Student: How does a binder grip a site made of an exposed tryptophan, a cysteine, prolines and a polar rim? The target is a protein-disulfide reductase from Heterotrichida.

Target sequence: MQSVIGDFFLSRDSEISYADVEKCQVVGLYYTAGWCPPCRTFNPVLLEFYNDVNYPDKRFEVIQITSDQDEISFNEYFNGMPWVAIPFNDPRVKTLKSKFKVTGIPLLLLLNRDGTLAHGTARADIQTEGPPCFERWITQFYA

Starting binder, a 65-residue minibinder: NNFEESVTEEEYKRMFSRMREYYSSRFVEMEKKYPIDSPEFQAFDASFDEAYRMFMRIEEIIESR

Structure prediction before any mutation:
């Protein structure tokens, strides 16, 4: 997966290595923007899910991929998030949209260990099932 | 469609900027007025999805030129 998502990521407080991301059982790419209404509606749901499935042990990492218009907008939006992001000026923002043929936001894609797509409808699962869907993902895609 | 095929990069940037401004400001008003599970909010979200897909189609066309 490192060849797809890269070596480092941004968090609110620091830089996060691929080694730290790799420790999580499930890694998701979250395509989003601060100006996007359904993104704003989904964020509290994703936040609650993220905190739930990561307690007491961190098992799920989210890598935010911005469609914000400028770095200031990106920083203001990302500042409220507990997960990691591709930096605003990083070429991976564009290449990860192209690789997975992203045509809509919000979109949450779960990756296989080799960086290929494991699951494309994680947002819907979270909204309809809540935290129980995480255990189902483990069984179906990561067993 | 012929409209999407003819959009210049400069026109695209202006149109997308206007779309972002509309939806960002309109979300604030919708959030005050309606529950997120209301028919009104659902229609608003659907209108966003349609607009965003159009802009992504136009972007793809521009990048292929």
């Amino acid at each position: 997966m490192q060849s797809v998502i890269g070596d480092f990521f941004l968090s609110r407080d620091s830089e996060i290595s691929y080694a730290d991301v790799e420790k999580c059982q499930v890694v998701g790419l979250y395509y989003t923007a601060g100006w996007c209404p359904p993104c704003r509606t989904f964020n509290p749901v994703l936040l609650e899910f993220y905190n739930d499935v990561n307690y007491p042990d961190k098992r799920f990492e989210v890598i935010q991929i911005t469609s914000d218009q400028d770095e200031i907008s990106f920083n203001e939006y990302f500042n409220g998030m507990p997960w990691v992001a591709i930096p605003f000026n990083d070429p991976r923002v564009k290449t990860l949209k192209s690789k997975f043929k992203v045509t809509g936001i919000p979109l949450l894609l779960l990756l296989n260990r080799d960086g290929t797509l494991a699951h494309g409808t994680a947002r819907a699962d979270i909204q309809t099932e809540g935290p129980p869907c995480f255990e189902r993902w483990i069984t179906q895609f990561y067993a | 469609n012929n409209f999407e095929e003819s959009v210049t990069e400069e026109e695209y940037k202006r149109m997308f900027s206007r779309m972002r401004e509309y939806y960002s400001s309109r979300f604030v008003e919708m959030e005050k007025k309606y529950p997120i599970d209301s028919p009104e909010f659902q229609a608003f979200d659907a209108s966003f999805d349609e607009a965003y897909r159009m802009f992504m189609r136009i972007e793809e066309i521009i990048e292929s030129r």

Tutor: Rings and prolines offer mainly nonpolar surface to cover, while buried polar groups need partners. Here the binder's second and third helices face target Trp35, Pro37, Pro38 and the loop from Thr103 to Ile105. All structures and binding outcomes are computed, not measured.

Student: Binder Asp45 grazes target Pro37 and Pro38, and Arg53 grazes target Thr103. Would D45Y+R53A be a gain or a loss?

Tutor: A predicted loss. Tyr45 rests on target Pro38 and Ala53 makes a backbone hydrogen bond with target Thr103, but the binder shifts, pulling its Tyr23 off Pro37. The new contacts may not repay that displacement.

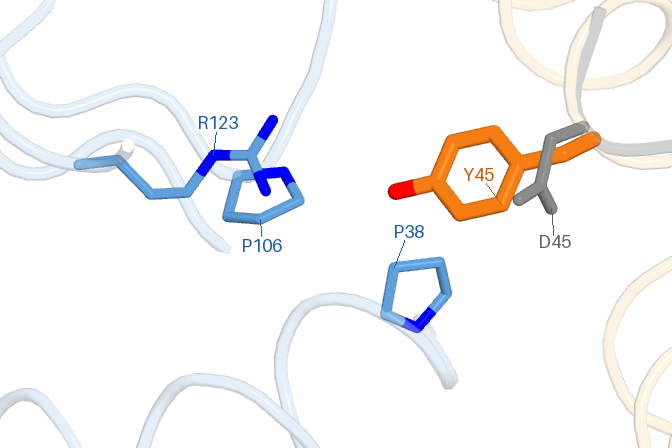
D45Y near target Pro38, Pro106 and Arg123, with the old binder overlaid on the new pose; old side chains are gray, new ones orange and target residues blue. The close-ups each come from a single predicted structure, whose polar contacts are dashed; only those that persist from model to model count as bonds in the text.

Student: Binder Phe16 and Ser24 lie against target Trp35. What does F16Y+S24A+D45Y do to binding?

Tutor: It sharply weakens predicted binding, leaving no reliable pose. Both candidates with Tyr45 fare poorly, but neither isolates it.

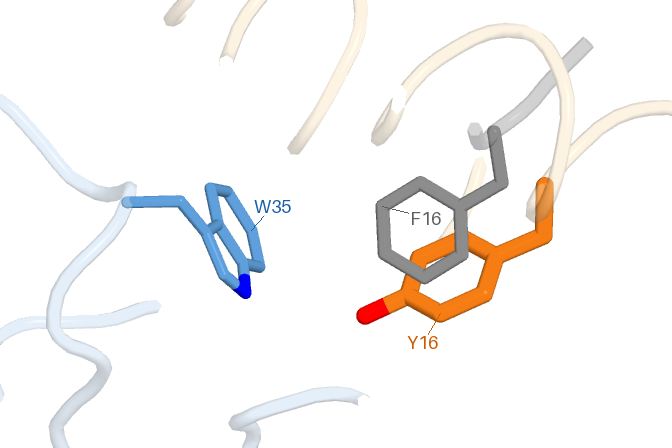
F16Y beside target Trp35.

Student: Binder Tyr23 and Phe27 cover target Pro37, with Phe27 also reaching Arg40. What's the verdict on Y23D+F27S+R53W?

Tutor: Very unfavorable in the prediction, with no trustworthy placement. Putting a charged aspartate where a ring covers proline is one plausible cost.

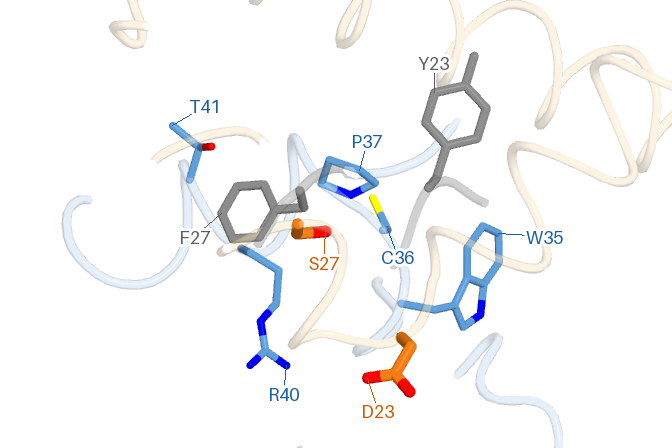
F27S and Y23D overlaid on the earlier pose, near target Trp35, Pro37 and Arg40.

Student: Would F16A+F27Y, changing the rings on target Trp35 and Pro37, help or hurt?

Tutor: It is predicted to hurt badly. Binder Tyr27 keeps its packing and adds a hydrogen bond to target Thr41, but Ala16 loses Trp35. Less cover for the tryptophan may outweigh the added bond.

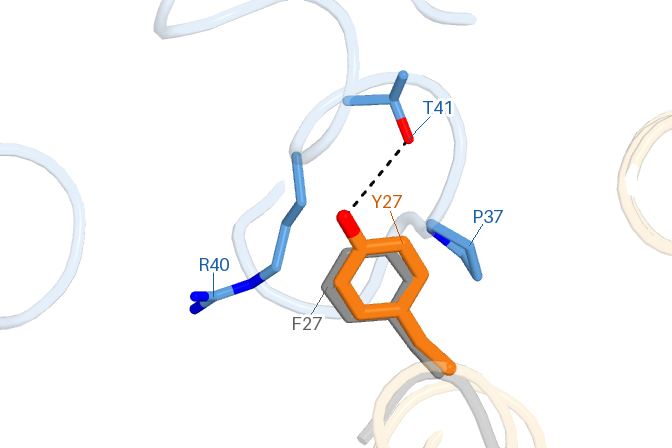
F27Y with target Pro37, Arg40 and Thr41.

Student: Binder Met19 touches target Trp35, while Ala51 has no lasting target contact. What does M19F+A51L do?

Tutor: It greatly weakens modelled binding. Phe19 still meets Trp35 and Leu51 stays off the target, so the contacts don't explain it.

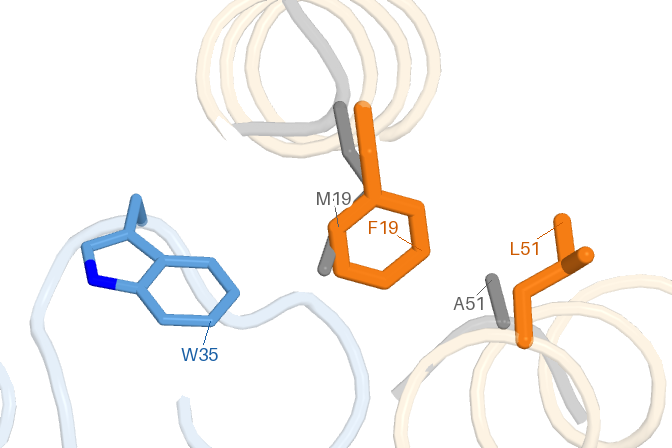
M19F and A51L near target Trp35.

Student: What's the verdict on F16L+D45E, at the binder's ring on target Trp35 and its acid near the prolines?

Tutor: Favorable: stronger predicted binding, making this the baseline. Leu16 only brushes Trp35, but Glu45 lies against target Pro38 and hydrogen-bonds to Thr41. Binder Tyr52 also bonds to target Ser67. Glutamate's extra methylene probably supplies useful reach, though the substitutions come together.

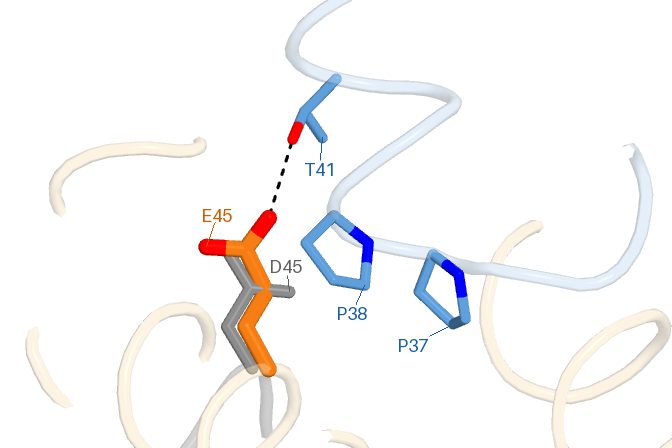
D45E with target Pro37, Pro38 and Thr41.

Student: Besides those Glu45 contacts, binder Tyr52 spans target Trp35 and the Thr103 loop, and Glu63 forms a salt bridge with target Lys94. Is E45W+Y52V+E63Q a gain or a loss?

Tutor: A large predicted loss, without a dependable pose. Valine is probably too short to span that surface, and the other substitutions remove a hydrogen-bonding carboxylate and a charge pair.

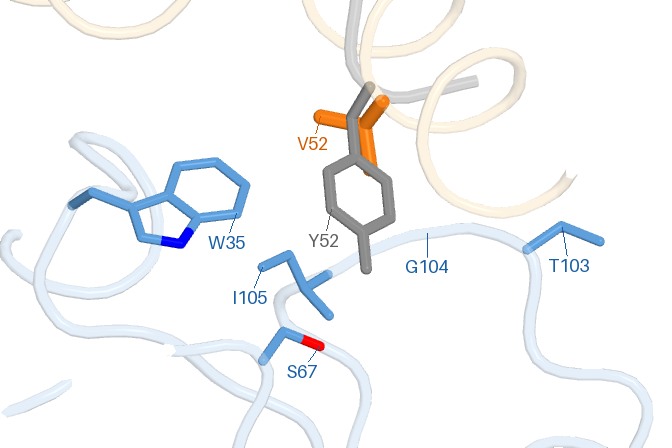
Y52V near target Trp35, Ser67 and Thr103 to Ile105.

Student: What does E45S+Y52T do at two of those same positions?

Tutor: Predicted binding falls steeply, and the placement is uncertain. Both residues can hydrogen-bond, but likely lack the reach and packing surface of the originals.

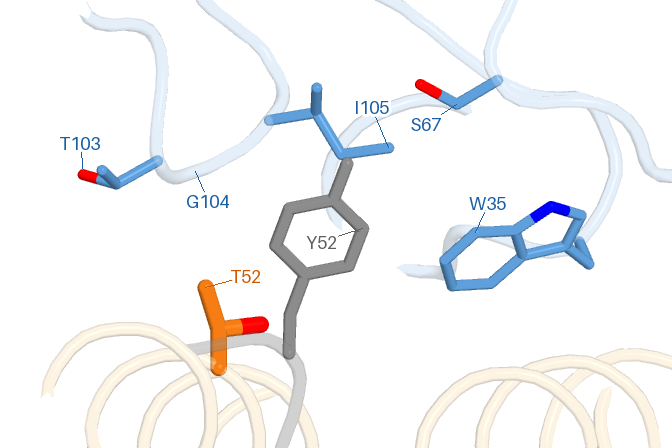
Y52T near target Trp35, Ser67 and Thr103 to Ile105.

Student: Binder Leu16 brushes target Trp35, Val28 has no stable target contact, and Glu63 pairs with target Lys94. Your verdict on L16Y+V28R+E63D?

Tutor: Favorable in the model, and it becomes the baseline. Binder Tyr16 and Ser24 now sit against Trp35, Arg28 makes no steady contact, and Asp63 only skims Lys94. Better cover for the tryptophan may compensate for the lost salt bridge.

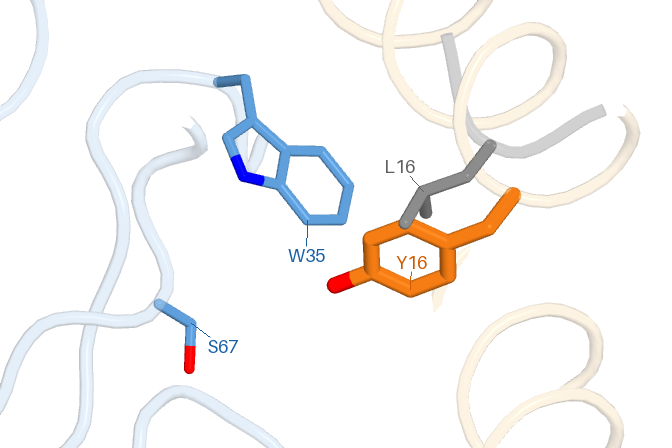
L16Y with target Trp35 and Ser67.

Student: Binder Glu45 bonds to target Thr41, Asp49 skims target Pro38 and Ile105, and Arg53 skims Thr103. Would E45I+D49N+R53N be a gain or a loss?

Tutor: A heavy predicted loss, with no convincing pose. Isoleucine's side chain cannot hydrogen-bond to Thr41, which may contribute.

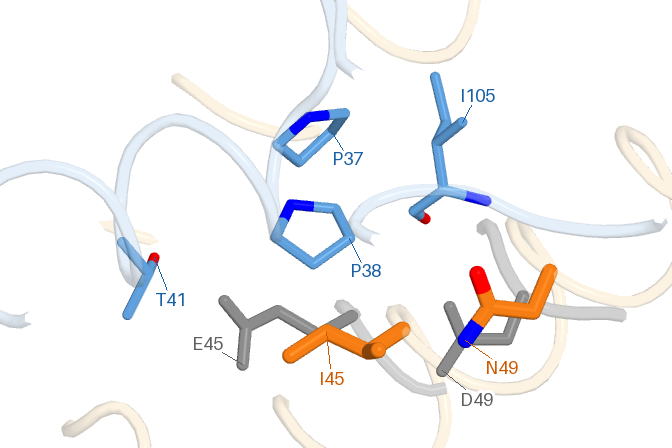
E45I and D49N near target Pro37, Pro38, Thr41 and Ile105.

Student: Binder Lys13 and Glu21 make no steady target contact, while Phe27 covers target Pro37 and Arg40. What does K13E+E21K+F27G do?

Tutor: Nothing notable; predicted binding holds steady and the baseline stays. Gly27 hardly reaches Pro37, but binder Glu31 forms a salt bridge with Arg40, which also nears the binder's like-charged Arg28. The new pairing may offset the missing ring.

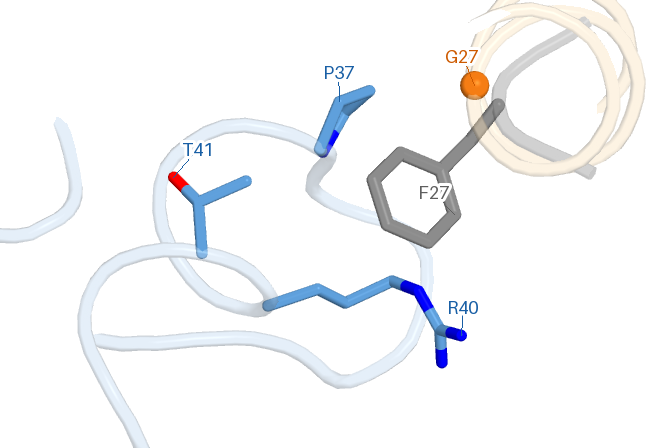
F27G with target Pro37, Arg40 and Thr41.

Student: Binder Tyr23 rests on target Pro37, Met56 rests on target Thr103, and Arg53 grazes that threonine. What's the verdict on Y23V+R53L+M56Y?

Tutor: Much weaker predicted binding, with no reliable pose. Valine may leave Pro37 uncovered, or tyrosine may crowd Thr103.

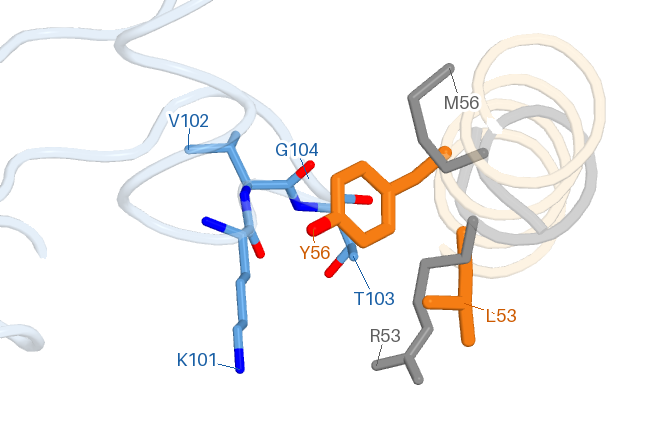
M56Y and R53L overlaid on the earlier pose, near target Lys101 to Gly104.

Student: Binder Phe44 touches target Pro37, and Tyr52 bridges target Trp35 and the loop. Would F44I+Y52L help or hurt?

Tutor: The prediction is far worse. Ile44 loses contact, Leu52 keeps only target Gly104 and Ile105, and the binder shifts. Being hydrophobic seems insufficient without the rings' shape and reach.

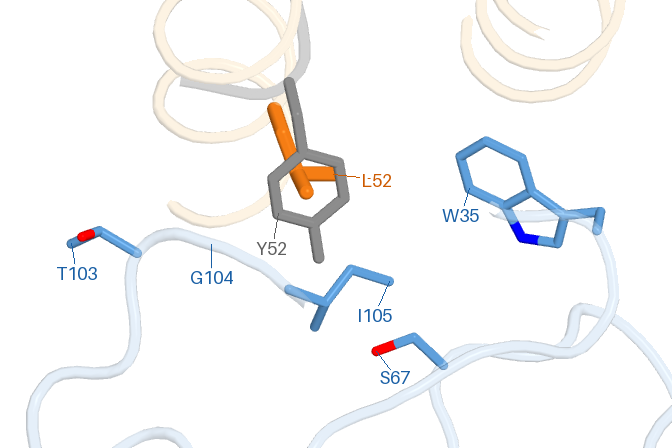
Y52L near target Trp35, Ser67 and Thr103 to Ile105.

Student: Binder Phe48 nestles among target Trp35, Cys36, both prolines and Ile105, near Glu45 on Pro38 and Thr41. What does E45F+F48H do?

Tutor: It severely weakens predicted binding, and no pose is credible. Histidine may be too polar for that hollow, and phenylalanine gives up the Thr41 bond.

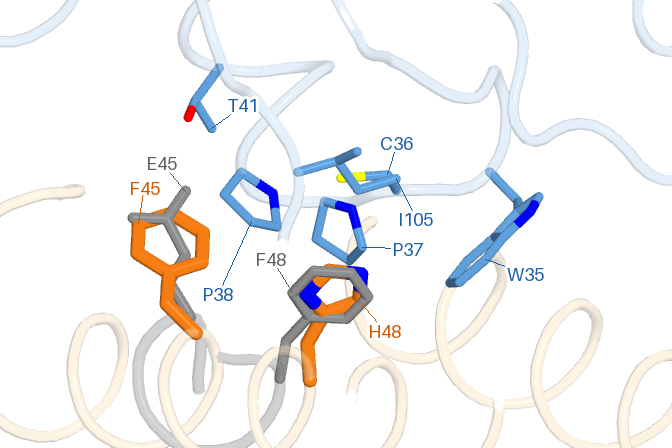
F48H and E45F near target Trp35 to Pro38, Thr41 and Ile105.

Student: And the verdict on F27S+Y52W+R53W, where the binder covers target Pro37, Arg40, Trp35 and the loop?

Tutor: Strongly unfavorable, as modelled. Ser27 and Trp53 make only glancing contact, and Trp52 reaches target Ser67 but loses Thr103. Binder Tyr16 gains hydrogen bonds, yet Arg20 leaves target Gln69 and Ile36 leaves Thr41. The larger ring may disturb the overall fit.

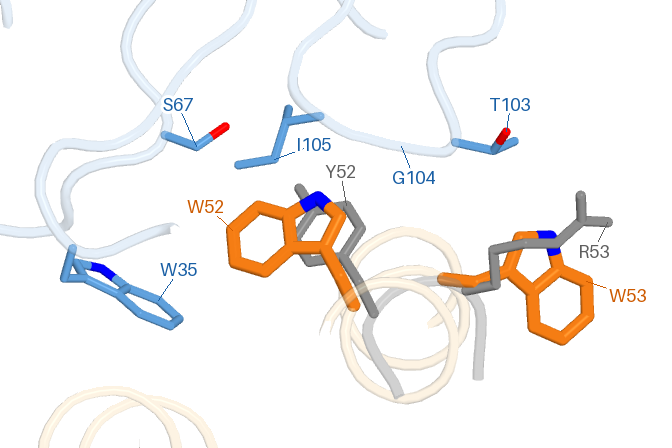
Y52W and R53W near target Trp35, Ser67 and Thr103 to Ile105.

Student: Binder Ser25 has no steady target contact, Phe27 covers target Pro37 and Arg40, and Ile36 touches target Thr41. Is S25K+F27G+I36V a gain or a loss?

Tutor: A predicted gain, and the new baseline. Val36 keeps Thr41, Lys25 stays off the target, and binder Tyr16 slips off Trp35. With Gly27, binder Glu31 again pairs with Arg40 despite Arg28 nearby. Since the earlier Gly27 candidate only breaks even, the accompanying substitutions probably matter, though the contacts don't show how.

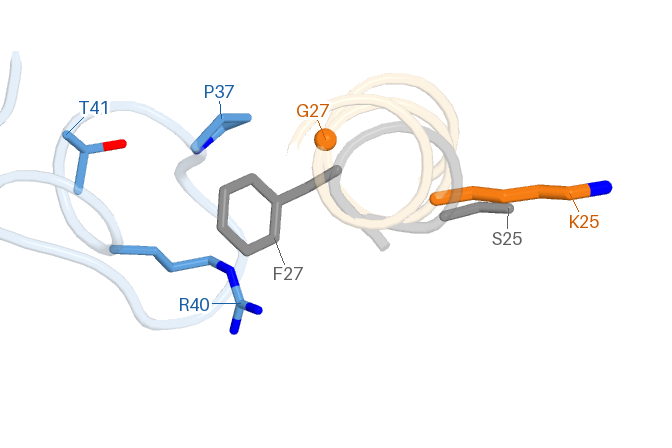
F27G and S25K near target Pro37, Arg40 and Thr41.

Student: Which design is best overall?

Tutor: That last candidate, which carries F16Y+S25K+F27G+V28R+I36V+D45E+E63D relative to the start. Its predicted binding is far better, and its interface is modelled with confidence.

Final binder: NNFEESVTEEEYKRMYSRMREYYSKRGREMEKKYPVDSPEFQAFEASFDEAYRMFMRIEEIIDSR

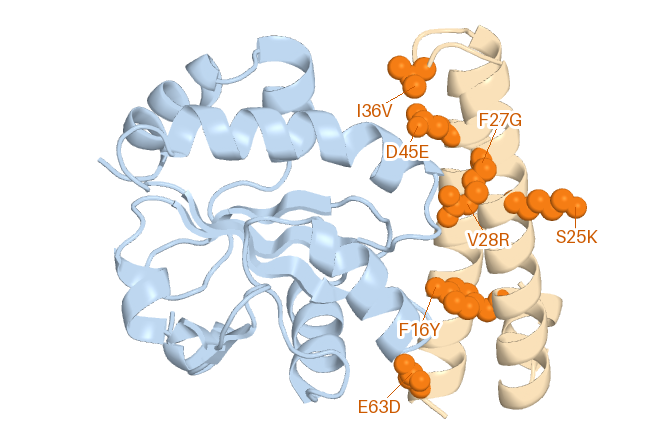
The final complex, with the target pale blue, the binder pale orange and side chains differing from the start as orange spheres.

Student: So what does this target want from a binder?

Tutor: The predictions favor an aromatic center: binder Phe48 in the nonpolar hollow, Tyr52 across target Trp35 and the loop, and Tyr23 and Phe44 on target Pro37. Binder Met19, Arg20 and Ser24 surround Trp35, while Met56 covers target Thr103.

At the rim they favor acids with reach, binder Glu45 for target Thr41 and Glu31 for target Arg40, with hydrophobic Val36 also against Thr41. Position 27 can do without its ring, apparently when that salt bridge forms.

They argue against shrinking the central rings, making them more polar, enlarging Tyr52 or replacing Glu45 with something short or hydrophobic. Those cautions are inferences, since every candidate combines substitutions.